The target was a DUF59 domain-containing protein from Actinomycetota: MNESQIRAELNQILDPCSVVAGAPAGIEELGLVRRLSLAEGAEGLAIELTIGVTEPGCMMGASFAIRAREQLEALPGVAAVTVELDHEADWTPADIDQAYAARLATVRDARRQGVKATVS

The starting binder was a nanobody, numbered sequentially along its chain: EVQLVESGGGLVQPGRSLTLSCAASGFTVSNNLMGWYRQAPGKQRELVAAIFGRGSVSIDSVRGRFTISRDNAKNSIYLQMNSLRPEDTALYYCARFDLYYYGGGVYYYWGQGTQVTVSS

Predicted structure:
Amino acid sequence: MNESQIRAELNQILDPCSVVAGAPAGIEELGLVRRLSLAEGAEGLAIELTIGVTEPGCMMGASFAIRAREQLEALPGVAAVTVELDHEADWTPADIDQAYAARLATVRDARRQGVKATVS
Amino acid sequence: EVQLVESGGGLVQPGRSLTLSCAASGFTVSNNLMGWYRQAPGKQRELVAAIFGRGSVSIDSVRGRFTISRDNAKNSIYLQMNSLRPEDTALYYCARFDLYYYGGGVYYYWGQGTQVTVSS
């Protein structure tokens, strides 16, 4: 597995606030995967990961870190997963993936017209 | 009615240990995202550790020293604090994270806190 595949796996972990708002976002799309390091060994892949938060001290970031460890450890060929939570939050909206940001703008435009937006 | 009652704080010397307890009522701890926060005088409340499902995470400054755990039979969570330092001095709060959909916000249930003072 390569970095792109691991980031896609992590993006399956959705932010529940984004789901409620009708614009579902995974943690990769939100820029919350702050660091990802992969090392291949004889026993399999070792993954080091830092999960961030959008607000300092948000417990939802802890939930993402817990779920990320569980999900990556379950992947075939993964020998070890180390997850750090960066609770100090130097995140800004500029960290959001540009493709997701474009979809979010579409949802916001639909809402100004009084219609519940559909996100694809 | 959700209630969280912390206990186990006190005055201790550096290098010593304390165990904080949080007894919950009105909900089941095993089904919820739970954690410990602390607030030092003049500082913002910060996350210390969280537990959800079978996993937990703690902030970097306490990793290896503090361990969060859960006892489902007693409907309680705990914080084992080892190798205490003066900078760990704070009011410690048990918290339950709740996502509520009205207004798209998040909500925390808090206990009253238990004071930990680390001083020679």

All structures and effects on binding described here were predicted by computer, not measured in a laboratory.

## Candidate 1: L33->T

The binder mutation L33->T, in CDR1, greatly reduced predicted binding. Leucine had rested against target residues M59 and S63, whereas the threonine variant could not be placed reliably. Threonine is shorter and more polar, so it probably covered the methionine less well.

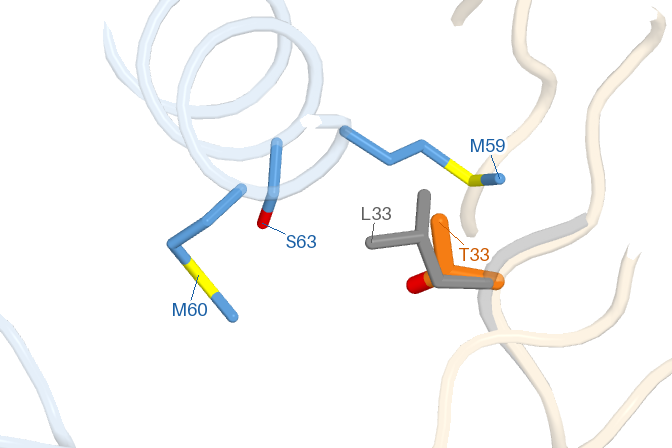
L33->T is overlaid on the earlier pose near target M59, M60 and S63, with the old side chain gray, the new one orange and target residues blue. Only one of the repeated predictions is pictured each time, with dashes for its possible hydrogen bonds; the text counts only contacts that most of the models share.

## Candidate 2: I59->Y/F97->W

With I59->Y/F97->W, the modelled interaction became much weaker. Binder I59 in CDR2 had contacted target H87, while F97 in CDR3 lay against target M59 and M60. Both replacements added bulk and may have crowded the interface, but their effects could not be separated.

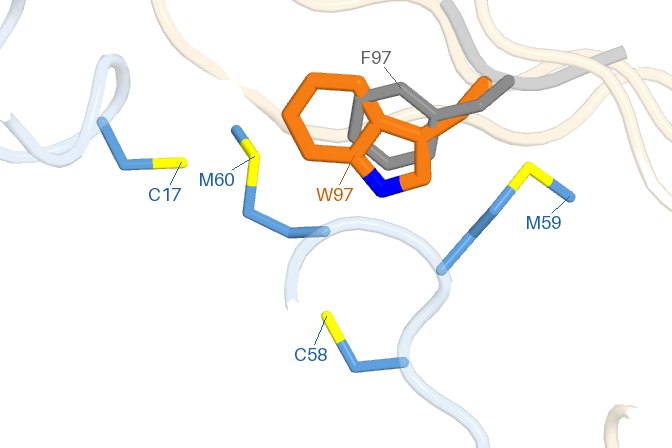
F97->W is shown with target C17, C58, M59 and M60.

## Candidate 3: M34->Y

M34->Y in CDR1 sharply reduced predicted binding. The methionine had only grazed target M59, so direct contact explained little. This position usually points into a nanobody's core, where a rigid ring could disturb the loop carrying L33.

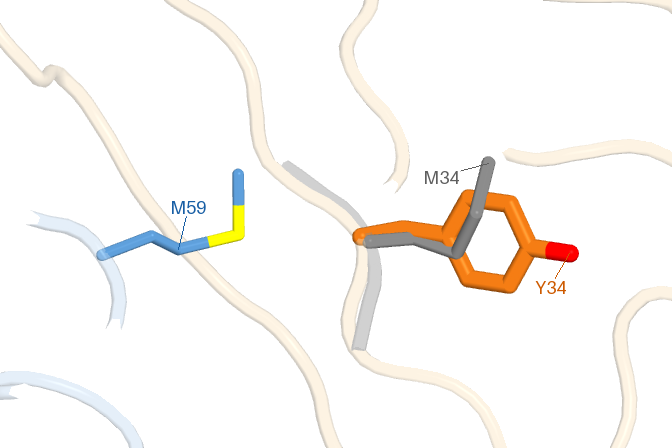
M34->Y is overlaid on the earlier pose beside target M59.

## Candidate 4: Y108->F

The modelled interaction was far weaker after Y108->F in CDR3. Tyrosine had leaned on target M59 and hydrogen-bonded to its backbone. Removing the hydroxyl left a wholly nonpolar ring, perhaps a poor neighbor for that polar backbone, and no dependable binding arrangement emerged.

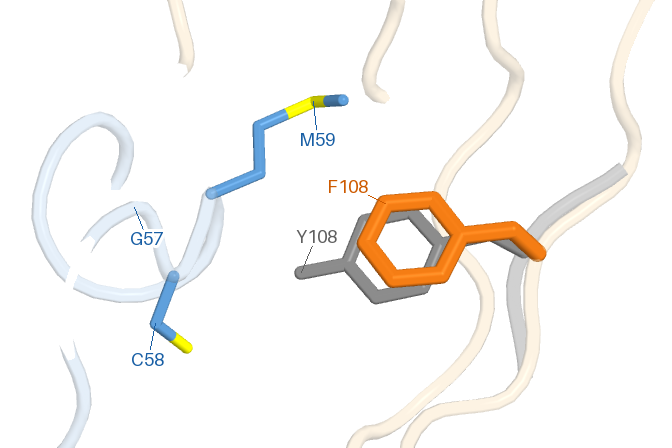
Y108->F is overlaid on the earlier pose near target G57, C58 and M59.

## Candidate 5: L33->N/L99->Y

Combining L33->N/L99->Y reduced predicted binding substantially. Binder L33 had met target M59 and S63, and L99 in CDR3 had met target P16. One leucine became a polar amide and the other a larger aromatic, and either could have spoiled a hydrophobic fit.

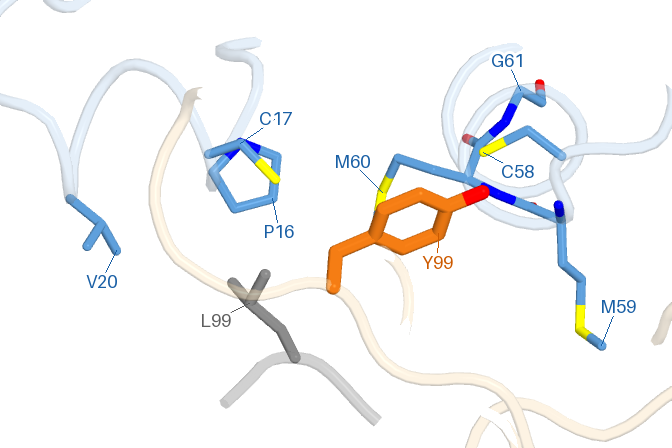
L99->Y is overlaid on the earlier pose near target residues including P16, C17 and V20.

## Candidate 6: A50->W

A50->W in CDR2 made the modelled interaction much weaker. Alanine's methyl group had already reached target M59, suggesting that there was little room for tryptophan's double ring.

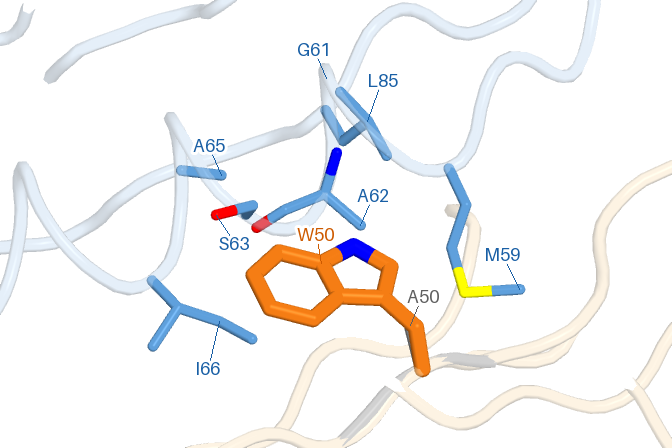
A50->W is overlaid on the earlier pose near target residues including M59, A62 and I66.

## Candidate 7: L33->N

On its own, L33->N reduced predicted binding. The binder's placement became uncertain, plausibly because an amide was a poor substitute for leucine against target M59. The loss was milder than in candidate 5, suggesting that L99->Y had added a cost there.

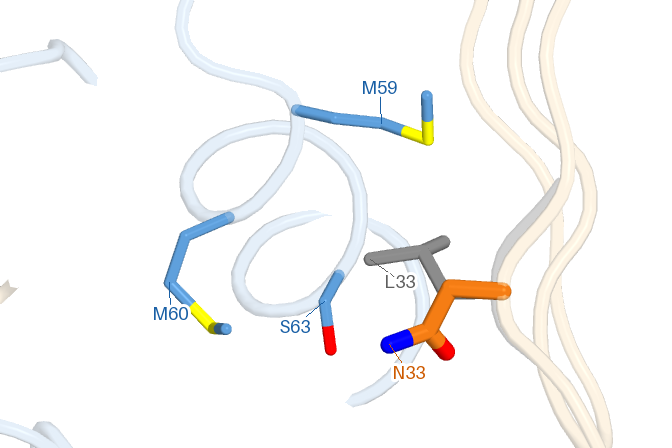
L33->N is overlaid on the earlier pose beside target M59, M60 and S63.

## Candidate 8: L99->Y/Y108->D

Predicted binding was greatly reduced by the CDR3 pair L99->Y/Y108->D. The original residues had contacted target P16 and M59, respectively. Extra bulk near the proline or a negative charge near the methionine could have been responsible. The starting sequence remained the working design.

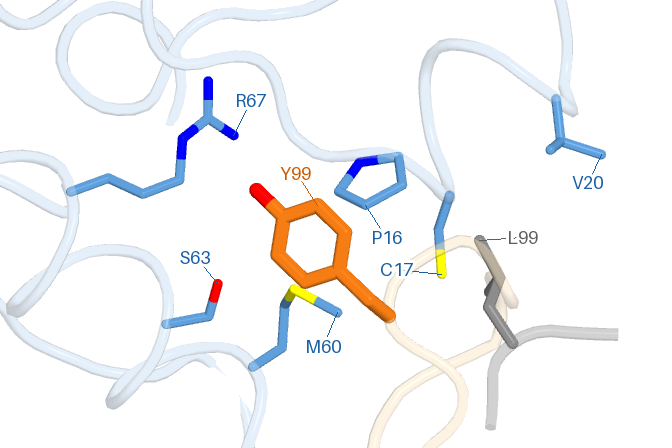
L99->Y is overlaid on the earlier pose near target residues including P16, V20 and M60.

## Candidate 9: F97->Y

F97->Y in CDR3 improved predicted binding and was carried into the working design. Tyrosine kept the ring's contacts with target M59 and M60, and binder L33 now reached M60 as well. No hydrogen bond to the target appeared for the added hydroxyl, so the benefit may have come from a subtle adjustment around the methionines.

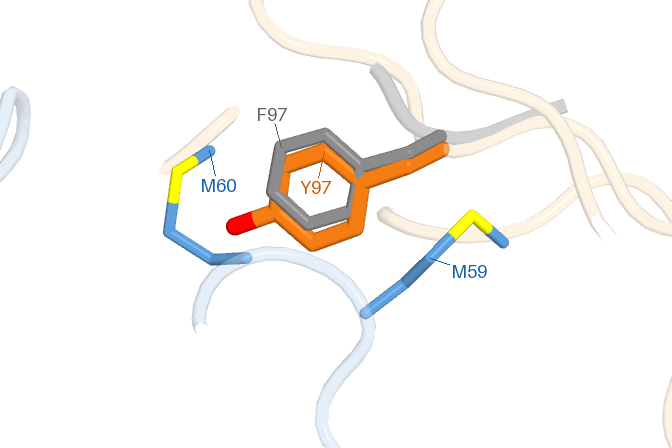
F97->Y is shown with target M59 and M60.

## Candidate 10: L33->I

After L33->I, the modelled interaction was much weaker than that of the new working design. Leucine had fitted against target M59, M60 and S63. Isoleucine has the same size and is also hydrophobic, but it branches closer to the backbone, which suggested that shape mattered here.

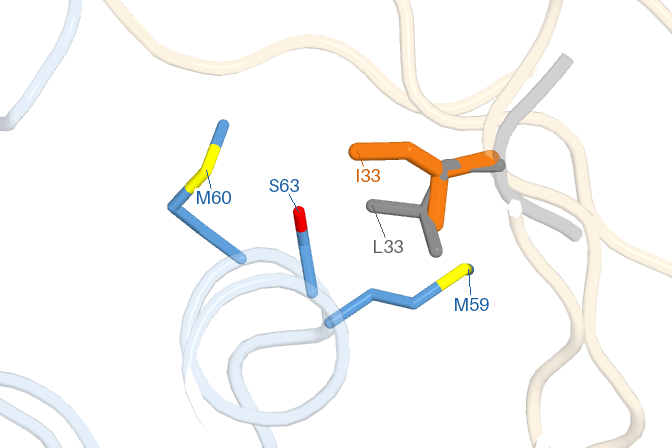
L33->I is shown with target M59, M60 and S63.

## Candidate 11: V57->I/Y108->N

The modelled interaction grew stronger with V57->I/Y108->N, and both mutations entered the working design. In CDR2, I57 kept valine's contacts with target A62 and I66 but lost the one with L85. Binder N108 gave up the backbone hydrogen bond and only brushed target M59, while binder V106 gained a contact with target C58.

That hydrogen bond was therefore dispensable in this setting. Isoleucine may have suited the hydrophobic helix face, or a small, neutral polar residue may have let CDR3 settle differently, but neither mutation was tried alone.

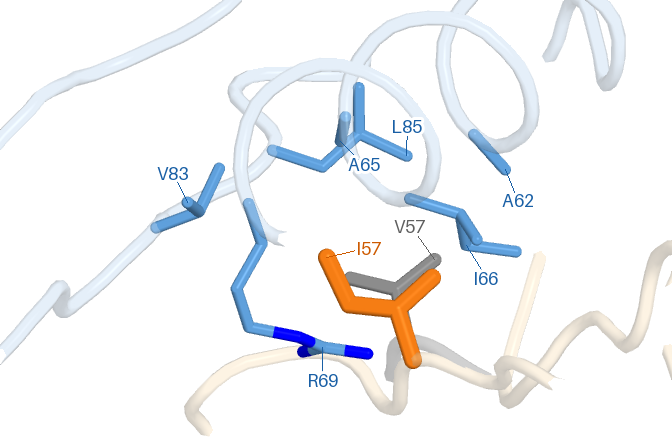
V57->I is shown with target residues including A62, I66 and L85.

## Candidate 12: L33->D

L33->D severely reduced predicted binding, leaving no trustworthy model of the complex. Aspartate would put a charge where leucine had met target M59, M60 and S63, and shielding that charge from water was probably costly.

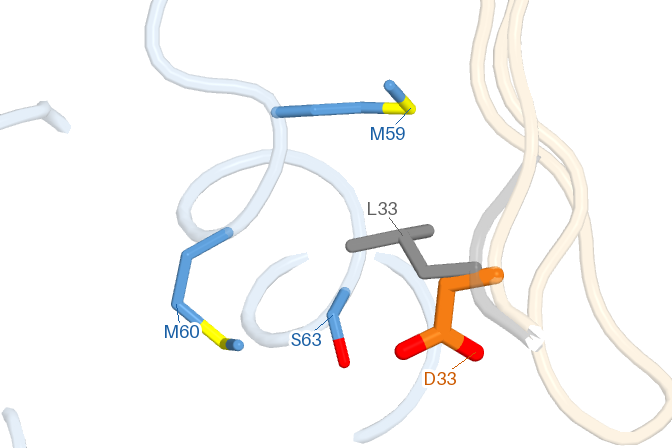
L33->D is overlaid on the earlier pose beside target M59, M60 and S63.

## Candidate 13: I51->M/I59->S

The CDR2 pair I51->M/I59->S left the modelled interaction far weaker. In the working design, these isoleucines made only glancing contact with target I66 and H87, respectively, too little to explain the loss. A flexible methionine or a small serine may have supported the binder's own structure less well.

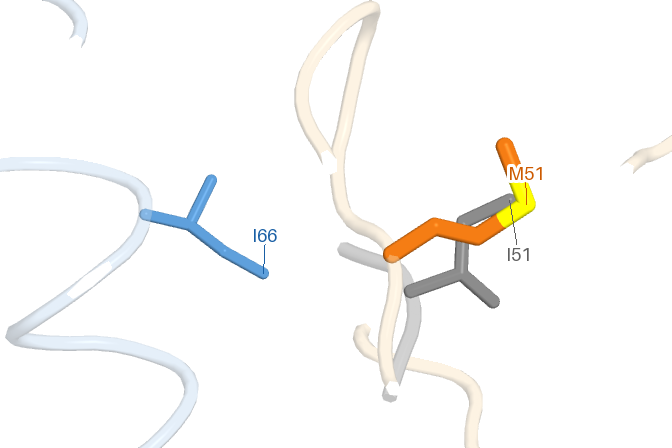
I51->M is shown with target I66.

## Candidate 14: F52->I

Predicted binding improved with F52->I in CDR2, which joined the working design. Phenylalanine had only skimmed target S63 and I66, whereas isoleucine settled against I66. The compact branched chain apparently matched the helix better than a flat ring, even though binder V106 lost its contact with target C58.

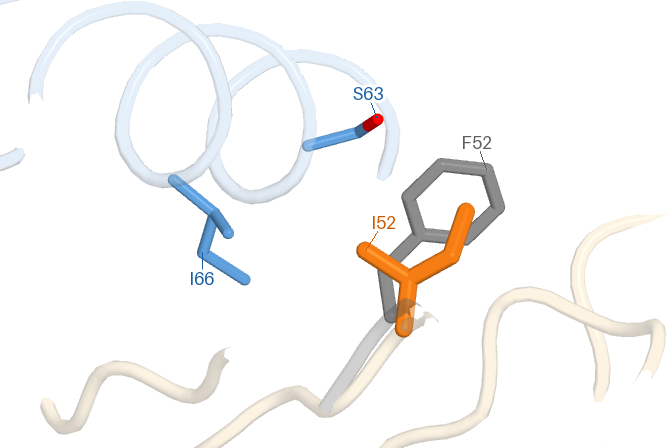
F52->I is shown with target S63 and I66.

## Candidate 15: G35->E/I57->T

G35->E/I57->T greatly reduced predicted binding. Binder G35 in CDR1 had lain just within reach of target M59, and I57 had covered target A62 and I66. Glutamate added bulk and charge, while threonine offered less nonpolar surface, so either could have been at fault.

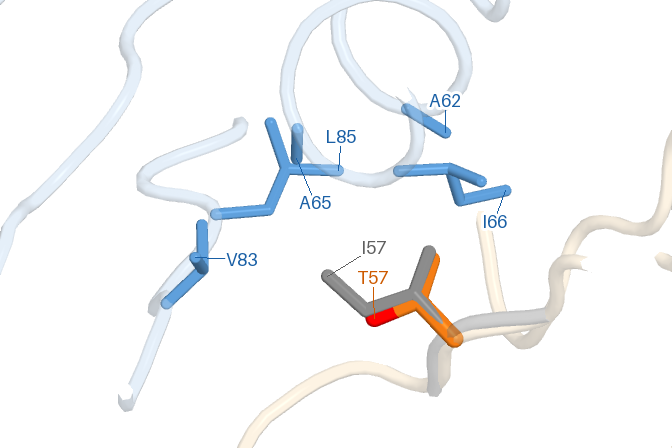
I57->T is overlaid on the earlier pose near target residues including A62 and I66.

## Candidate 16: N108->D

With N108->D, the modelled interaction got weaker. Asparagine's faint contact with target M59 gave way to no consistent target contact. Because the two side chains are similar in shape, the negative charge was the likelier cause.

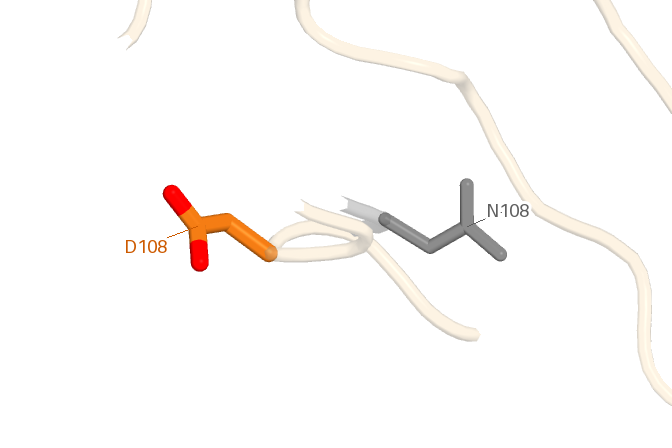
N108->D is shown with the old binder overlaid on the new pose and no target residue close enough to draw.

## Candidate 17: L33->V/A95->S

A much weaker modelled interaction followed L33->V/A95->S. Binder L33 had engaged target M59, M60 and S63, whereas A95 in CDR3 scarcely reached M59. Valine's shorter, early-branching chain may have fitted poorly, although a contribution from serine could not be excluded.

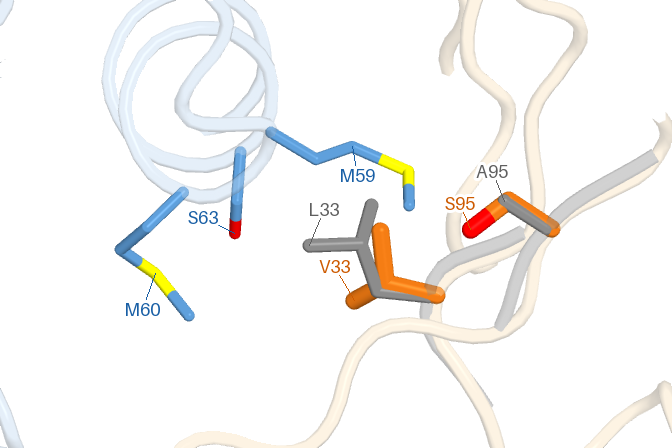
L33->V/A95->S is overlaid on the earlier pose near target M59, M60 and S63.

## Candidate 18: G55->A/S56->L

In CDR2, G55->A/S56->L sharply reduced predicted binding. Binder G55 had lightly touched target I66 and E70, and the backbone of S56 had hydrogen-bonded to target R69. Leucine could in principle keep a backbone bond, so the pair may have reshaped the turn by removing glycine's flexibility or adding bulk.

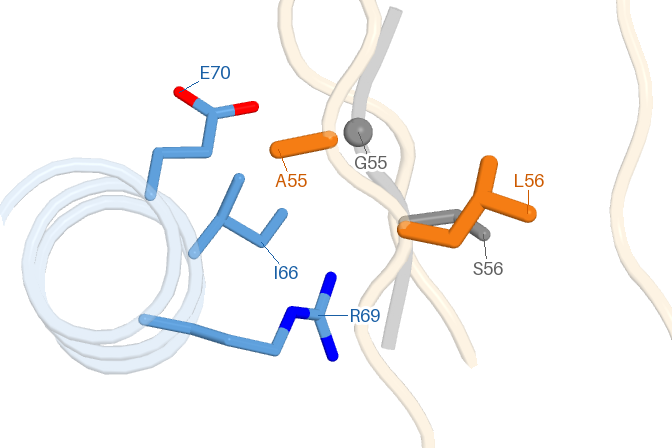
G55->A/S56->L is overlaid on the earlier pose near target I66, R69 and E70.

## Candidate 19: L33->N

Applied to the current working design, L33->N greatly reduced predicted binding, a larger drop than in candidate 7. Leucine now contacted target M60 as well as M59 and S63, so there may have been more to lose.

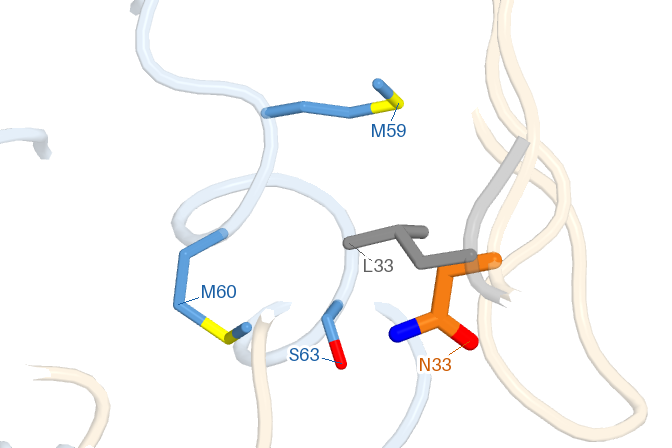
L33->N is overlaid on the earlier pose near target M59, M60 and S63.

## What the predictions favored

Candidate 14 was the best overall, carrying F52->I/V57->I/F97->Y/Y108->N: EVQLVESGGGLVQPGRSLTLSCAASGFTVSNNLMGWYRQAPGKQRELVAAIIGRGSISIDSVRGRFTISRDNAKNSIYLQMNSLRPEDTALYYCARYDLYYYGGGVYNYWGQGTQVTVSS

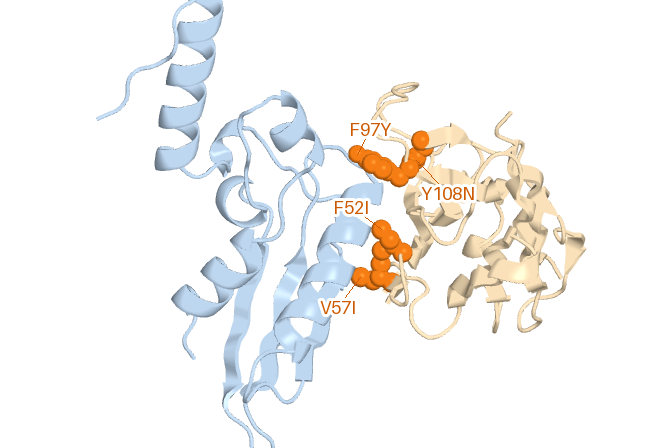
The final complex is shown with the target pale blue, the binder pale orange and side chains that differ from the start as orange spheres.

Its predicted binding was greatly improved over the start, with moderate confidence in the modelled interface. Around target M59 and M60, the predictions favored leucine at binder position 33, a small alanine at 50 and tyrosine at 97. Binder framework residue Y37 also lay against target M59 and hydrogen-bonded to the backbone of target G57.

Along the target helix bearing A62 and I66, the favored design presented isoleucines at 52 and 57, while its S56 backbone bonded to target R69. Binder I59, L99 and V106 added nonpolar contacts with target H87, C17 and G57, respectively. Binder R63 hydrogen-bonded to the backbone of target V83, and binder D60 remained near the like-charged target E84, a possible liability that went untested.

Overall, the predictions favored closely fitted hydrophobic side chains, with a neutral polar residue at binder position 108. They argued against polar or differently branched replacements for L33, large rings at 34 or 50, phenylalanine or aspartate at 108, and a bulkier turn at 55 and 56.